# Nanobody substitutions against a Solirubrobacterales Post-SET domain-containing protein

The surface this nanobody covers is mostly helical, with a patch of alanines and larger hydrophobic residues bordered by charged side chains and loops. It belongs to a Post-SET domain-containing protein from Solirubrobacterales.

Target sequence: MESRAERLALNEAAFRVANERAREWEERHQEMETELYLCECGDLSCPERIPLSREAYESVRSDSRRFFCAPGHQITDVETVIERHEHYVVVEKDPEVARLVTETDPRQP

Starting binder: QVQLQESGGGLVQPGGSLRLSCAASGSSISNYAMGWYRQPPGKQREWVATIIYIDTSIYADSVKGRFAISRDNAKNTVYLQMNDLKPEDTAVYYCNAVNRKSESWGQGTQVTVSS

Computed backbone of the complex, before any changes:
């Protein structure tokens, strides 16, 4: 499929890969503090770094459709906010892009 | 508005390699997620690979380990290195630039993998 929604979801998936690399590095060095991650809103000009605990980060990664971003950075016509926190929101991609975000999830085979 | 022009397509034997280029003008490629898509004969266009400004890249399962997307900001150009080419890689390959505000496509370059 080749919709604009799918192409924007690929942007978010690429930021997820970058964040997974950062998490893997921190895990090998056994750092336990809250880490700063790239905002996964898919806006290439977004400078935001999002503080998540390791537990919160792992909760987002448990579902290939979930991403996080700074409050207000969500794209409401292609995703739904499912959690609101002081410094970030968790979003879930709409079903039409679910296969694509699952295929590109580095935690899925 | 960014304008995209693909080049580097051609006829290649199975197992061979080819490098596609996507030259961008009118805007910096760093403002976009840059992607390659392909349209096989008689089929719908399908996603191949995407790269963002921090050089993070993702690939469709069918090309993982064989294709590599890269970019050169100084030349404002994106590349697709295609190795171990197979007949099923035969397609018109399109470059795409997308962000939240706009989207642009190139006109395509033909890749044919045939004995």
């Amino acid at each position: 499929m080749e919709s604009r929604a799918e192409r924007l979801a690929l942007n978010e998936a690429a930021f997820r890969v970058a964040n997974e690399r950062a998490r893997e590095w921190e895990e090998r060095h056994q750092e336990m503090e809250t880490e700063l991650y790239l905002c996964e809103c898919g806006d290439l000009s977004c400078p935001e770094r999002i503080p998540l605990s390791r537990e919160a980060y792992e909760s987002v990664r448990s579902d290939s459709r979930r991403f996080f971003c700074a409050p207000g950075h969500q794209i409401t016509d292609v995703e739904t906010v499912i959690e609101r926190h002081e410094h970030y929101v968790v979003v879930e991609k709409d079903p039409e892009v679910a296969r694509l975000v699952t295929e590109t999830d580095p935690r899925q085979p | 508005q960014v304008q995209l022009q693909e080049s580097g397509g051609g006829l290649v034997q199975p197992g061979g390699s080819l490098r596609l280029s996507c030259a961008a003008s009118g805007s910096s490629i760093s403002n976009y997620a840059m992607g390659w898509y392909r349209q096989p004969p008689g089929k719908q266009r399908e996603w191949v690979a995407t790269i963002i400004y921090i050089d993070t890249s993702i690939y469709a399962d069918s090309v993982k380990g064989r294709f590599a997307i890269s970019r050169d900001n100084a030349k404002n150009t994106v590349y697709l290195q295609m190795n171990d080419l197979k007949p099923e890689d035969t397609a018109v390959y399109y470059c795409n630039a997308v962000n939240r505000k706009s989207e642009s496509w190139g006109q395509g370059t033909q890749v044919t993998v045939s004995s």

Residues are numbered sequentially along each chain, not by an antibody scheme. The structures, and every verdict on whether a substitution helps or hurts binding, come from computation rather than measurement.

At the start, the binder's CDR2 residues Ile52, Tyr53, Thr56 and Ile58 gather around target Ala14 and Phe15, while CDR3 meets target Arg4, Arg7 and Asp43. Each mutant is made from, and compared with, the best design so far, called the incumbent.

Mutant 1. With Ile58→Pro, the binder's predicted affinity for the target falls steeply. Ile58 rests against target Leu10, Ala13, Ala14, Val17 and Thr104, whereas the mutant cannot be placed reliably. Proline probably sacrifices that packing and, lacking a backbone NH, may disturb the binder's strand.

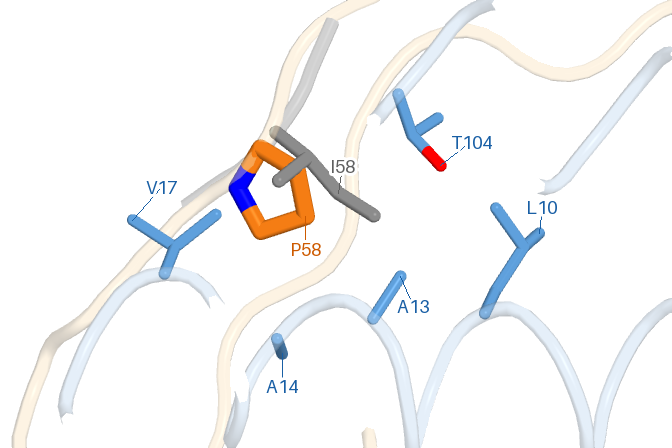
Ile58→Pro, with the old side chain in gray, the new in orange, and target Leu10, Ala13, Ala14, Val17 and Thr104 in blue. Dashes in these pictures mark polar contacts in a single prediction; the text goes by what most predictions agree on, which may be fewer bonds.

Mutant 2. Under Tyr53→Ser, modelled affinity goes up. Tyrosine leans on target Phe15 and Leu44, while serine makes no lasting contact. Contacts appear elsewhere, however, including a backbone hydrogen bond between binder Asp55 and target Arg21, so removing the ring may let CDR2 settle better. This becomes the incumbent.

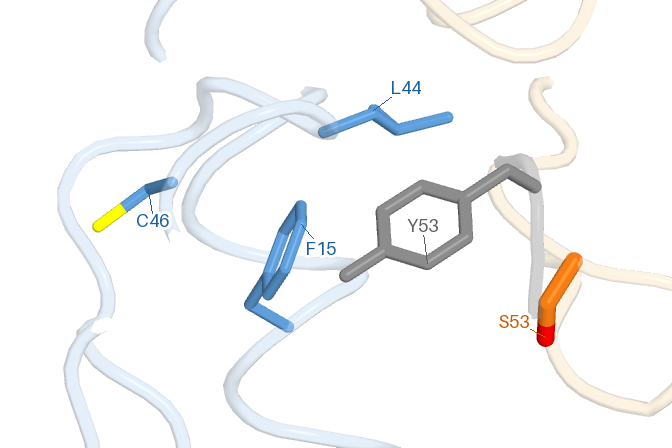
Tyr53→Ser beside target Phe15, Leu44 and Cys46.

Mutant 3. If the binder takes on Thr56→Val/Arg100→Leu, its engagement is expected to be enhanced. Valine covers target Ala14, Val17 and Ala18 as threonine does, with a methyl replacing the hydroxyl on this nonpolar patch. In CDR3, leucine keeps the backbone hydrogen bond to target Arg4 and the contact with Asp43, and trades target His73 for the hydrophobic Leu8 and Ile75. Either substitution could be responsible, and both carry forward.

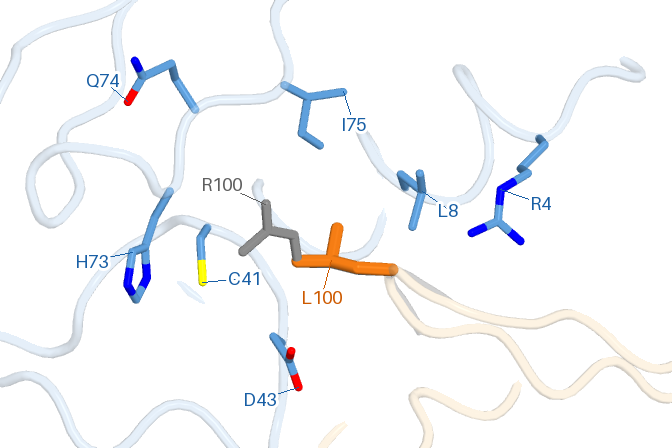
Arg100→Leu among target Arg4, Leu8, Asp43, His73 and Ile75.

Mutant 4. For binding to the target, Ile52→Thr/Asp55→Thr is predicted to be very harmful. In the incumbent, Ile52 sits against target Ala14, Phe15 and Leu44, and Asp55 bonds to target Arg21. The mutant yields no trustworthy complex. A hydroxyl in that hydrophobic cluster is a plausible cause, though the two effects cannot be separated.

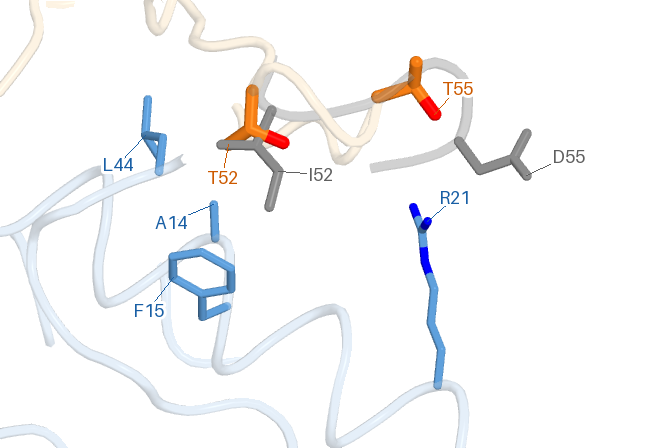
Ile52→Thr/Asp55→Thr with target Ala14, Phe15, Arg21 and Leu44.

Mutant 5. With Val98→Glu in CDR3, computed affinity stays about where it was. Valine only grazes target Arg4, Arg7, Leu8 and Asn11, whereas glutamate forms a salt bridge with Arg7. Meanwhile binder Asn99 loses its backbone hydrogen bond to target Arg4, and binder Glu103 stops packing against target Arg7. Gains and losses seem to cancel, and the incumbent stays.

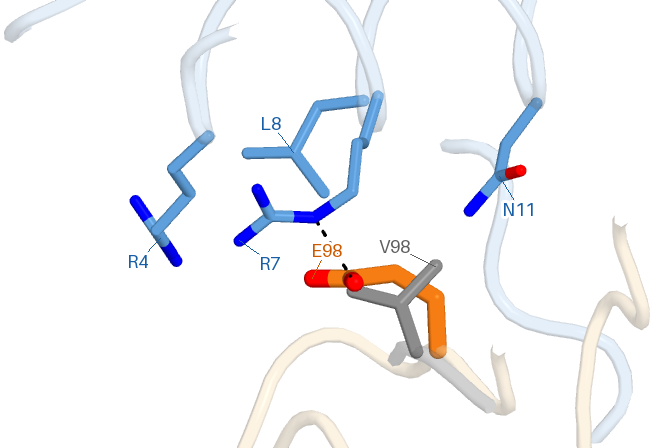
Val98→Glu near target Arg4, Arg7, Leu8 and Asn11.

Mutant 6. Under Ile52→Phe, predicted affinity goes down sharply, and no convincing binding position emerges. Phenylalanine is still hydrophobic, so the trouble is probably shape: a flat, rigid ring may not fit where isoleucine nestles among target Ala14, Phe15 and Leu44.

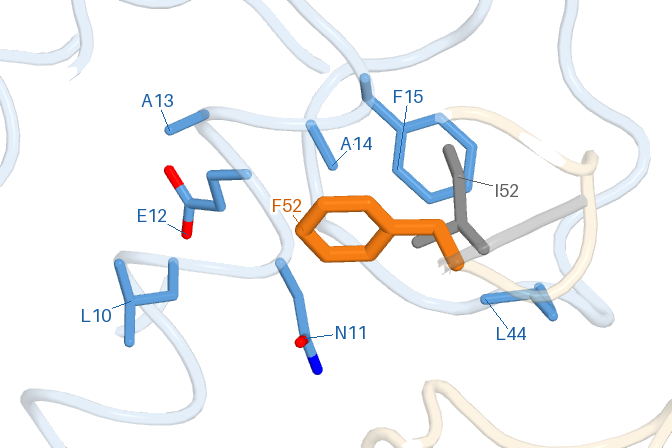
Ile52→Phe laid onto the incumbent's pose, with target Asn11, Ala14, Phe15 and Leu44.

Mutant 7. If the binder takes on Leu100→Phe, its engagement is expected to be badly impaired. The backbone hydrogen bond to target Arg4 and the contact with Asp43 survive, but packing against target Leu8 and Ile75 disappears. The larger residue apparently makes poorer use of the hydrophobic surface here.

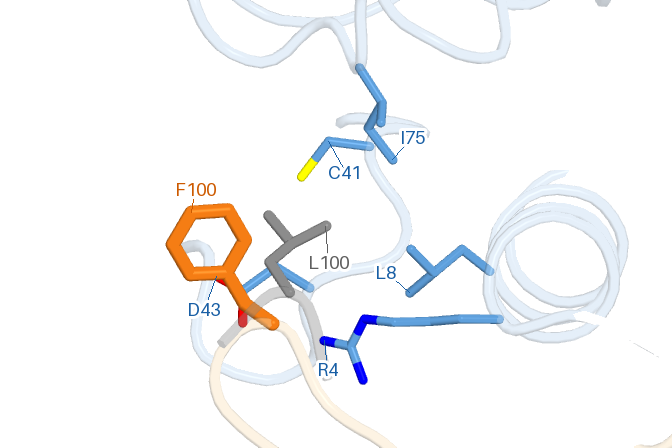
Leu100→Phe beside target Arg4, Leu8, Cys41, Asp43 and Ile75.

Mutant 8. For modelled binding, Asn96→Gln is severely damaging. Asn96, at the base of CDR3, only brushes target Arg7, yet lengthening it by one methylene leaves the binder without a dependable placement. The contacts do not explain so large an effect.

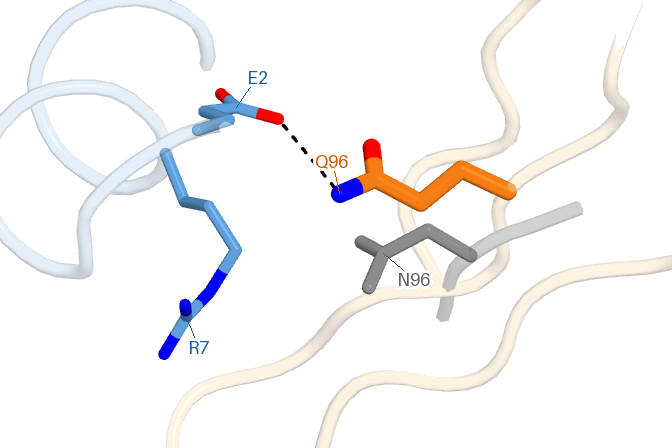
Asn96→Gln with target Glu2 and Arg7.

Mutant 9. With Thr50→Lys/Asn96→Thr, predicted affinity plunges, and the arrangement of the complex becomes uncertain. Thr50 in CDR2 lies lightly against target Leu10 and Asn11, as Asn96 does against target Arg7. A long, charged lysine may be hard to accommodate there, but losing the asparagine could be enough.

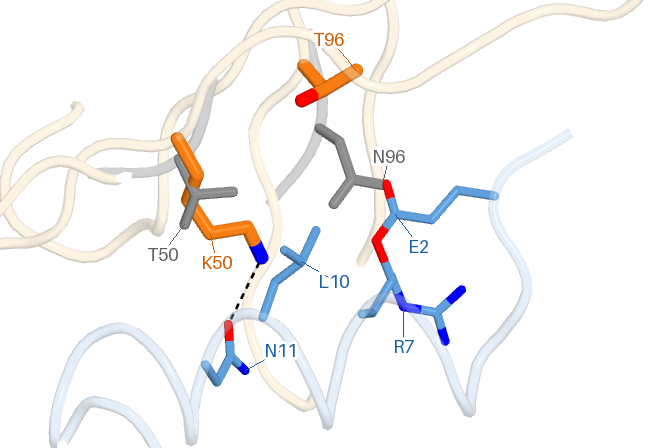
Thr50→Lys/Asn96→Thr near target Glu2, Arg7, Leu10 and Asn11.

Mutant 10. Under Ala33→Lys/Ser102→Ala, computed affinity goes far down, with no reliable complex to inspect. Ala33 in CDR1 sits directly against target Asn11, while Ser102 in CDR3 scarcely reaches target Arg4. Crowding by lysine is a reasonable guess, although neither substitution is tested alone.

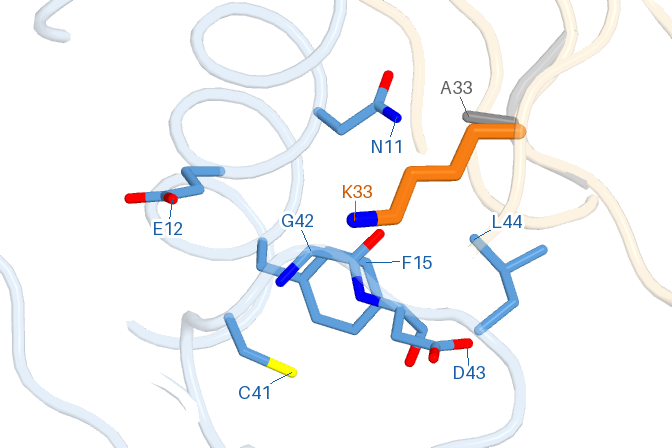
Ala33→Lys laid onto the incumbent's pose, with target Asn11, Glu12, Phe15 and Leu44.

Mutant 11. If the binder takes on Ser30→Asp/Leu100→Tyr, its engagement is predicted to be impaired. Position 30 in CDR1 skims target Leu44 both before and after. Tyrosine keeps leucine's contacts and adds hydrogen bonds to target Glu12 and the backbone of Cys41, so the contacts alone do not account for the decline. Burying a hydroxyl, or bringing aspartate toward an acidic target loop, may cost more than the new bonds return.

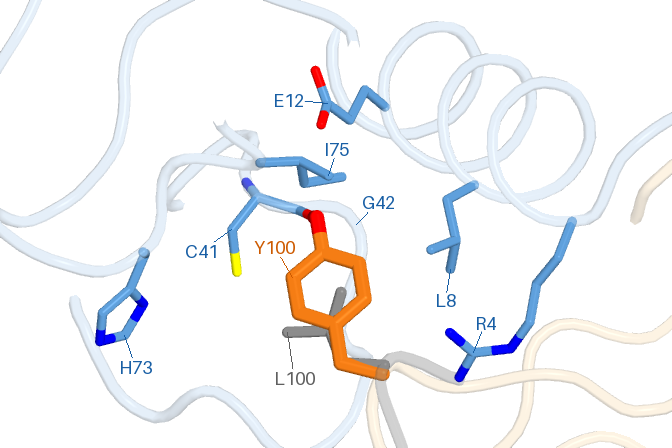
Leu100→Tyr among target Arg4, Leu8, Glu12, Cys41 and Ile75.

Mutant 12. For binding to the target, Ser30→Trp/Asn96→Lys is computed to be highly detrimental. The original residues make only glancing contact with target Leu44 and Arg7, respectively, and the mutant finds no clear position. Lysine could be repelled by that arginine, and tryptophan's bulk may also contribute.

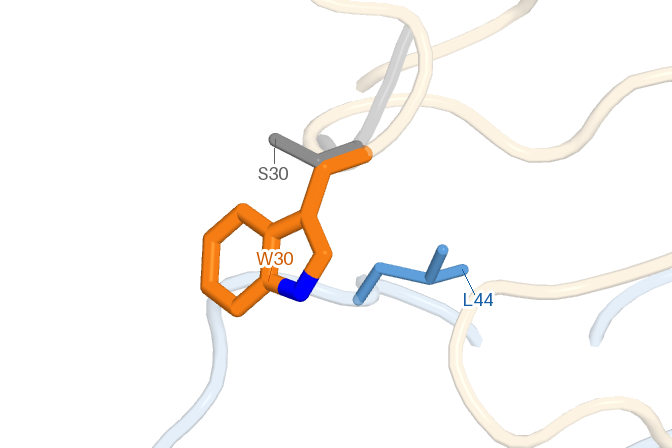
Ser30→Trp laid onto the incumbent's pose, beside target Leu44.

Mutant 13. With Ser53→Trp/Leu100→Gly, modelled affinity falls a long way, and no credible complex forms. Glycine has no side chain to offer target Leu8, Asp43 and Ile75, and may loosen CDR3. Tryptophan puts a large ring back where serine, despite lacking a stable contact, outperforms tyrosine. Either could hurt.

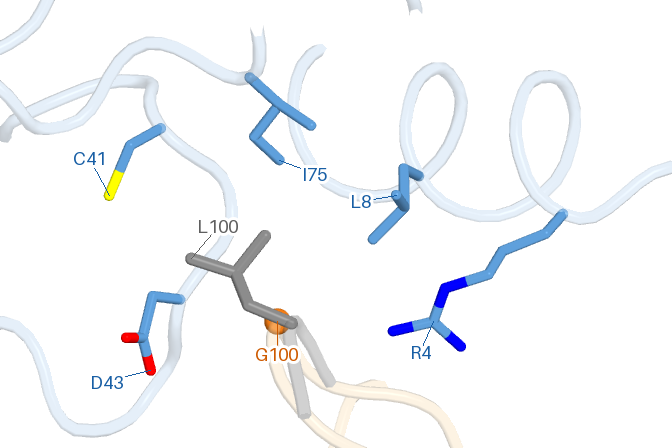
Leu100→Gly with target Arg4, Leu8, Cys41, Asp43 and Ile75.

Mutant 14. Under Ile52→Leu, predicted affinity drops heavily, and the binder's placement is unresolved. Leucine matches isoleucine in size and hydrophobicity but branches one carbon farther from the backbone. The fit against target Ala14, Phe15 and Leu44 seems to depend on that detail.

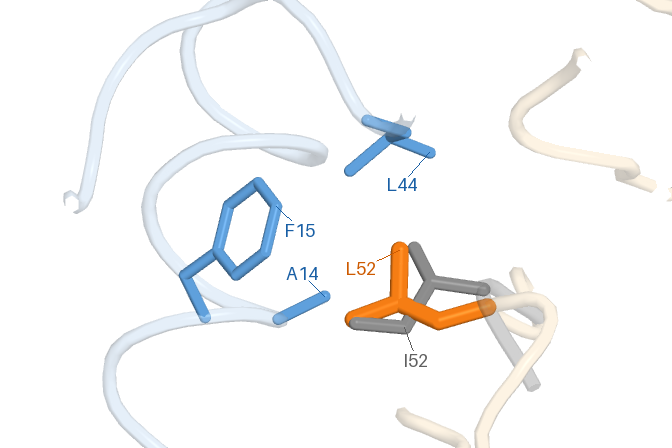
Ile52→Leu against target Ala14, Phe15 and Leu44.

Mutant 15. If the binder takes on Ile58→Val, its engagement is expected to be greatly weakened. The incumbent's isoleucine spans target Leu10, Ala13, Ala14 and Thr104, while the mutant cannot be positioned with confidence. Valine is just one carbon smaller, which suggests that this patch needs isoleucine's full reach.

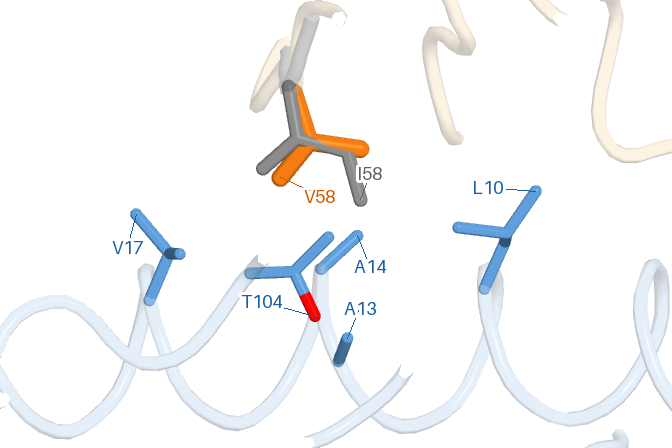
Ile58→Val against target Leu10, Ala13, Ala14, Val17 and Thr104.

Mutant 16. For predicted binding, Asn96→Val is very harmful. The faint contact with target Arg7 goes, and binder Ala33 comes away from target Asn11, although binder Trp47 and Val98 gain packing against target Leu100 and Arg7, respectively. These scattered shifts suggest that asparagine helps shape the binding face from within.

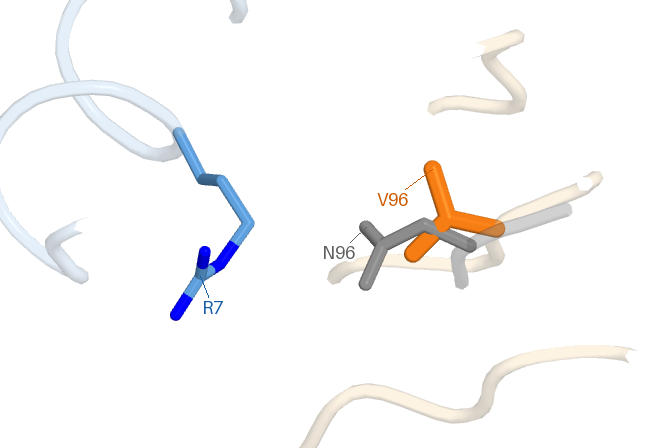
Asn96→Val beside target Arg7.

Mutant 17. With Val56→Trp, computed affinity falls drastically, leaving no well-defined complex. Valine lies close against the target helix at Ala14, Val17 and Ala18. Such short target side chains let the binder approach closely, and probably leave no room for an indole ring.

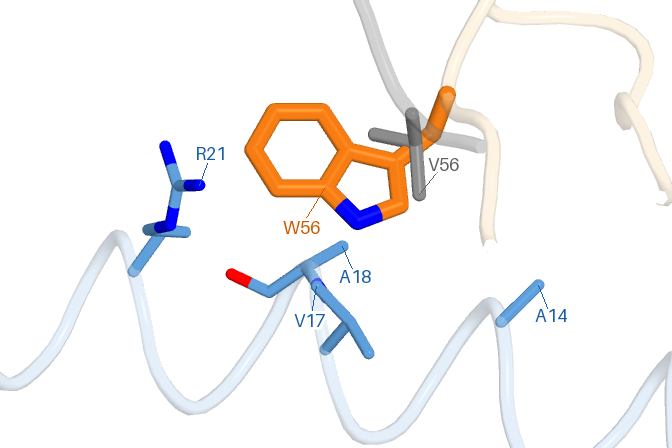
Val56→Trp with target Ala14, Val17, Ala18 and Arg21.

Mutant 18. Under Val98→Asn, predicted affinity goes up. In place of valine's marginal contacts, asparagine makes a hydrogen bond to target Asn11, with no losses seen elsewhere. A short, neutral amide appears well matched to this largely polar spot. This becomes the incumbent.

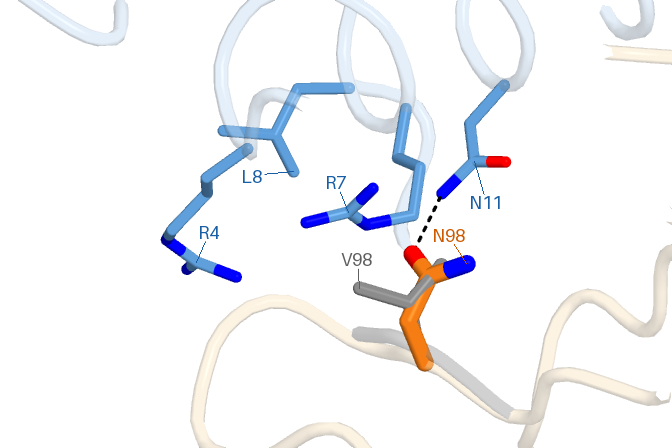
Val98→Asn near target Arg4, Arg7, Leu8 and Asn11.

Mutant 19. If the binder takes on Ser53→Asn, its engagement is expected to be roughly preserved. Unlike serine, asparagine packs against target Leu44 and hydrogen bonds to its backbone, and binder Ala33 and Ile54 gain contacts nearby. However, binder Asp55 loses its bond to target Arg21. The exchange looks even, so Ser53 stays.

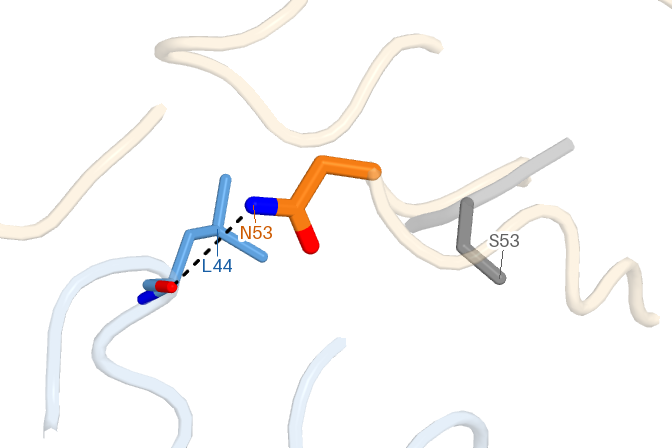
Ser53→Asn beside target Leu44.

The best design overall is mutant 18, which carries Tyr53→Ser/Thr56→Val/Val98→Asn/Arg100→Leu. It is predicted to bind far better than the starting nanobody, and its interface is modelled with confidence.

Final binder: QVQLQESGGGLVQPGGSLRLSCAASGSSISNYAMGWYRQPPGKQREWVATIISIDVSIYADSVKGRFAISRDNAKNTVYLQMNDLKPEDTAVYYCNANNLKSESWGQGTQVTVSS

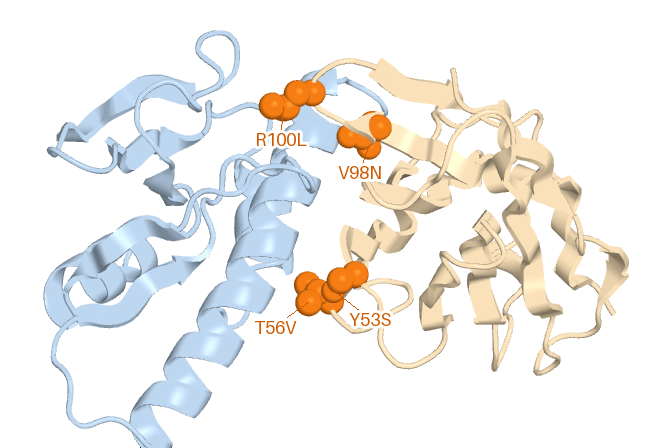
The whole final complex, with the target in pale blue, the binder in pale orange, and side chains that differ from the start as orange spheres.

For this target, the predictions favor closely fitted aliphatic side chains over the helix around its Ala14. That means isoleucine at binder positions 52 and 58, where even near relatives fare badly, and a compact residue such as valine at 56. Binder position 53 does best with a small polar residue, serine or asparagine.

In CDR3, they favor keeping Asn96 despite its slight contact, placing asparagine at 98 to meet target Asn11, and choosing leucine over phenylalanine at 100. Around these, the final model shows untested supporting contacts: binder Trp47 covers target Leu10, Leu100 and Thr104, while binder Tyr37, Glu103 and Trp105 surround target Arg7.

The predictions argue against aromatic bulk at binder positions 52, 53, 56 and 100 and, less certainly because they come in paired substitutions, against lysines at 33 and 50. An added hydrogen bond or salt bridge is no guarantee of a gain, and looks most useful when it leaves the surrounding fit intact.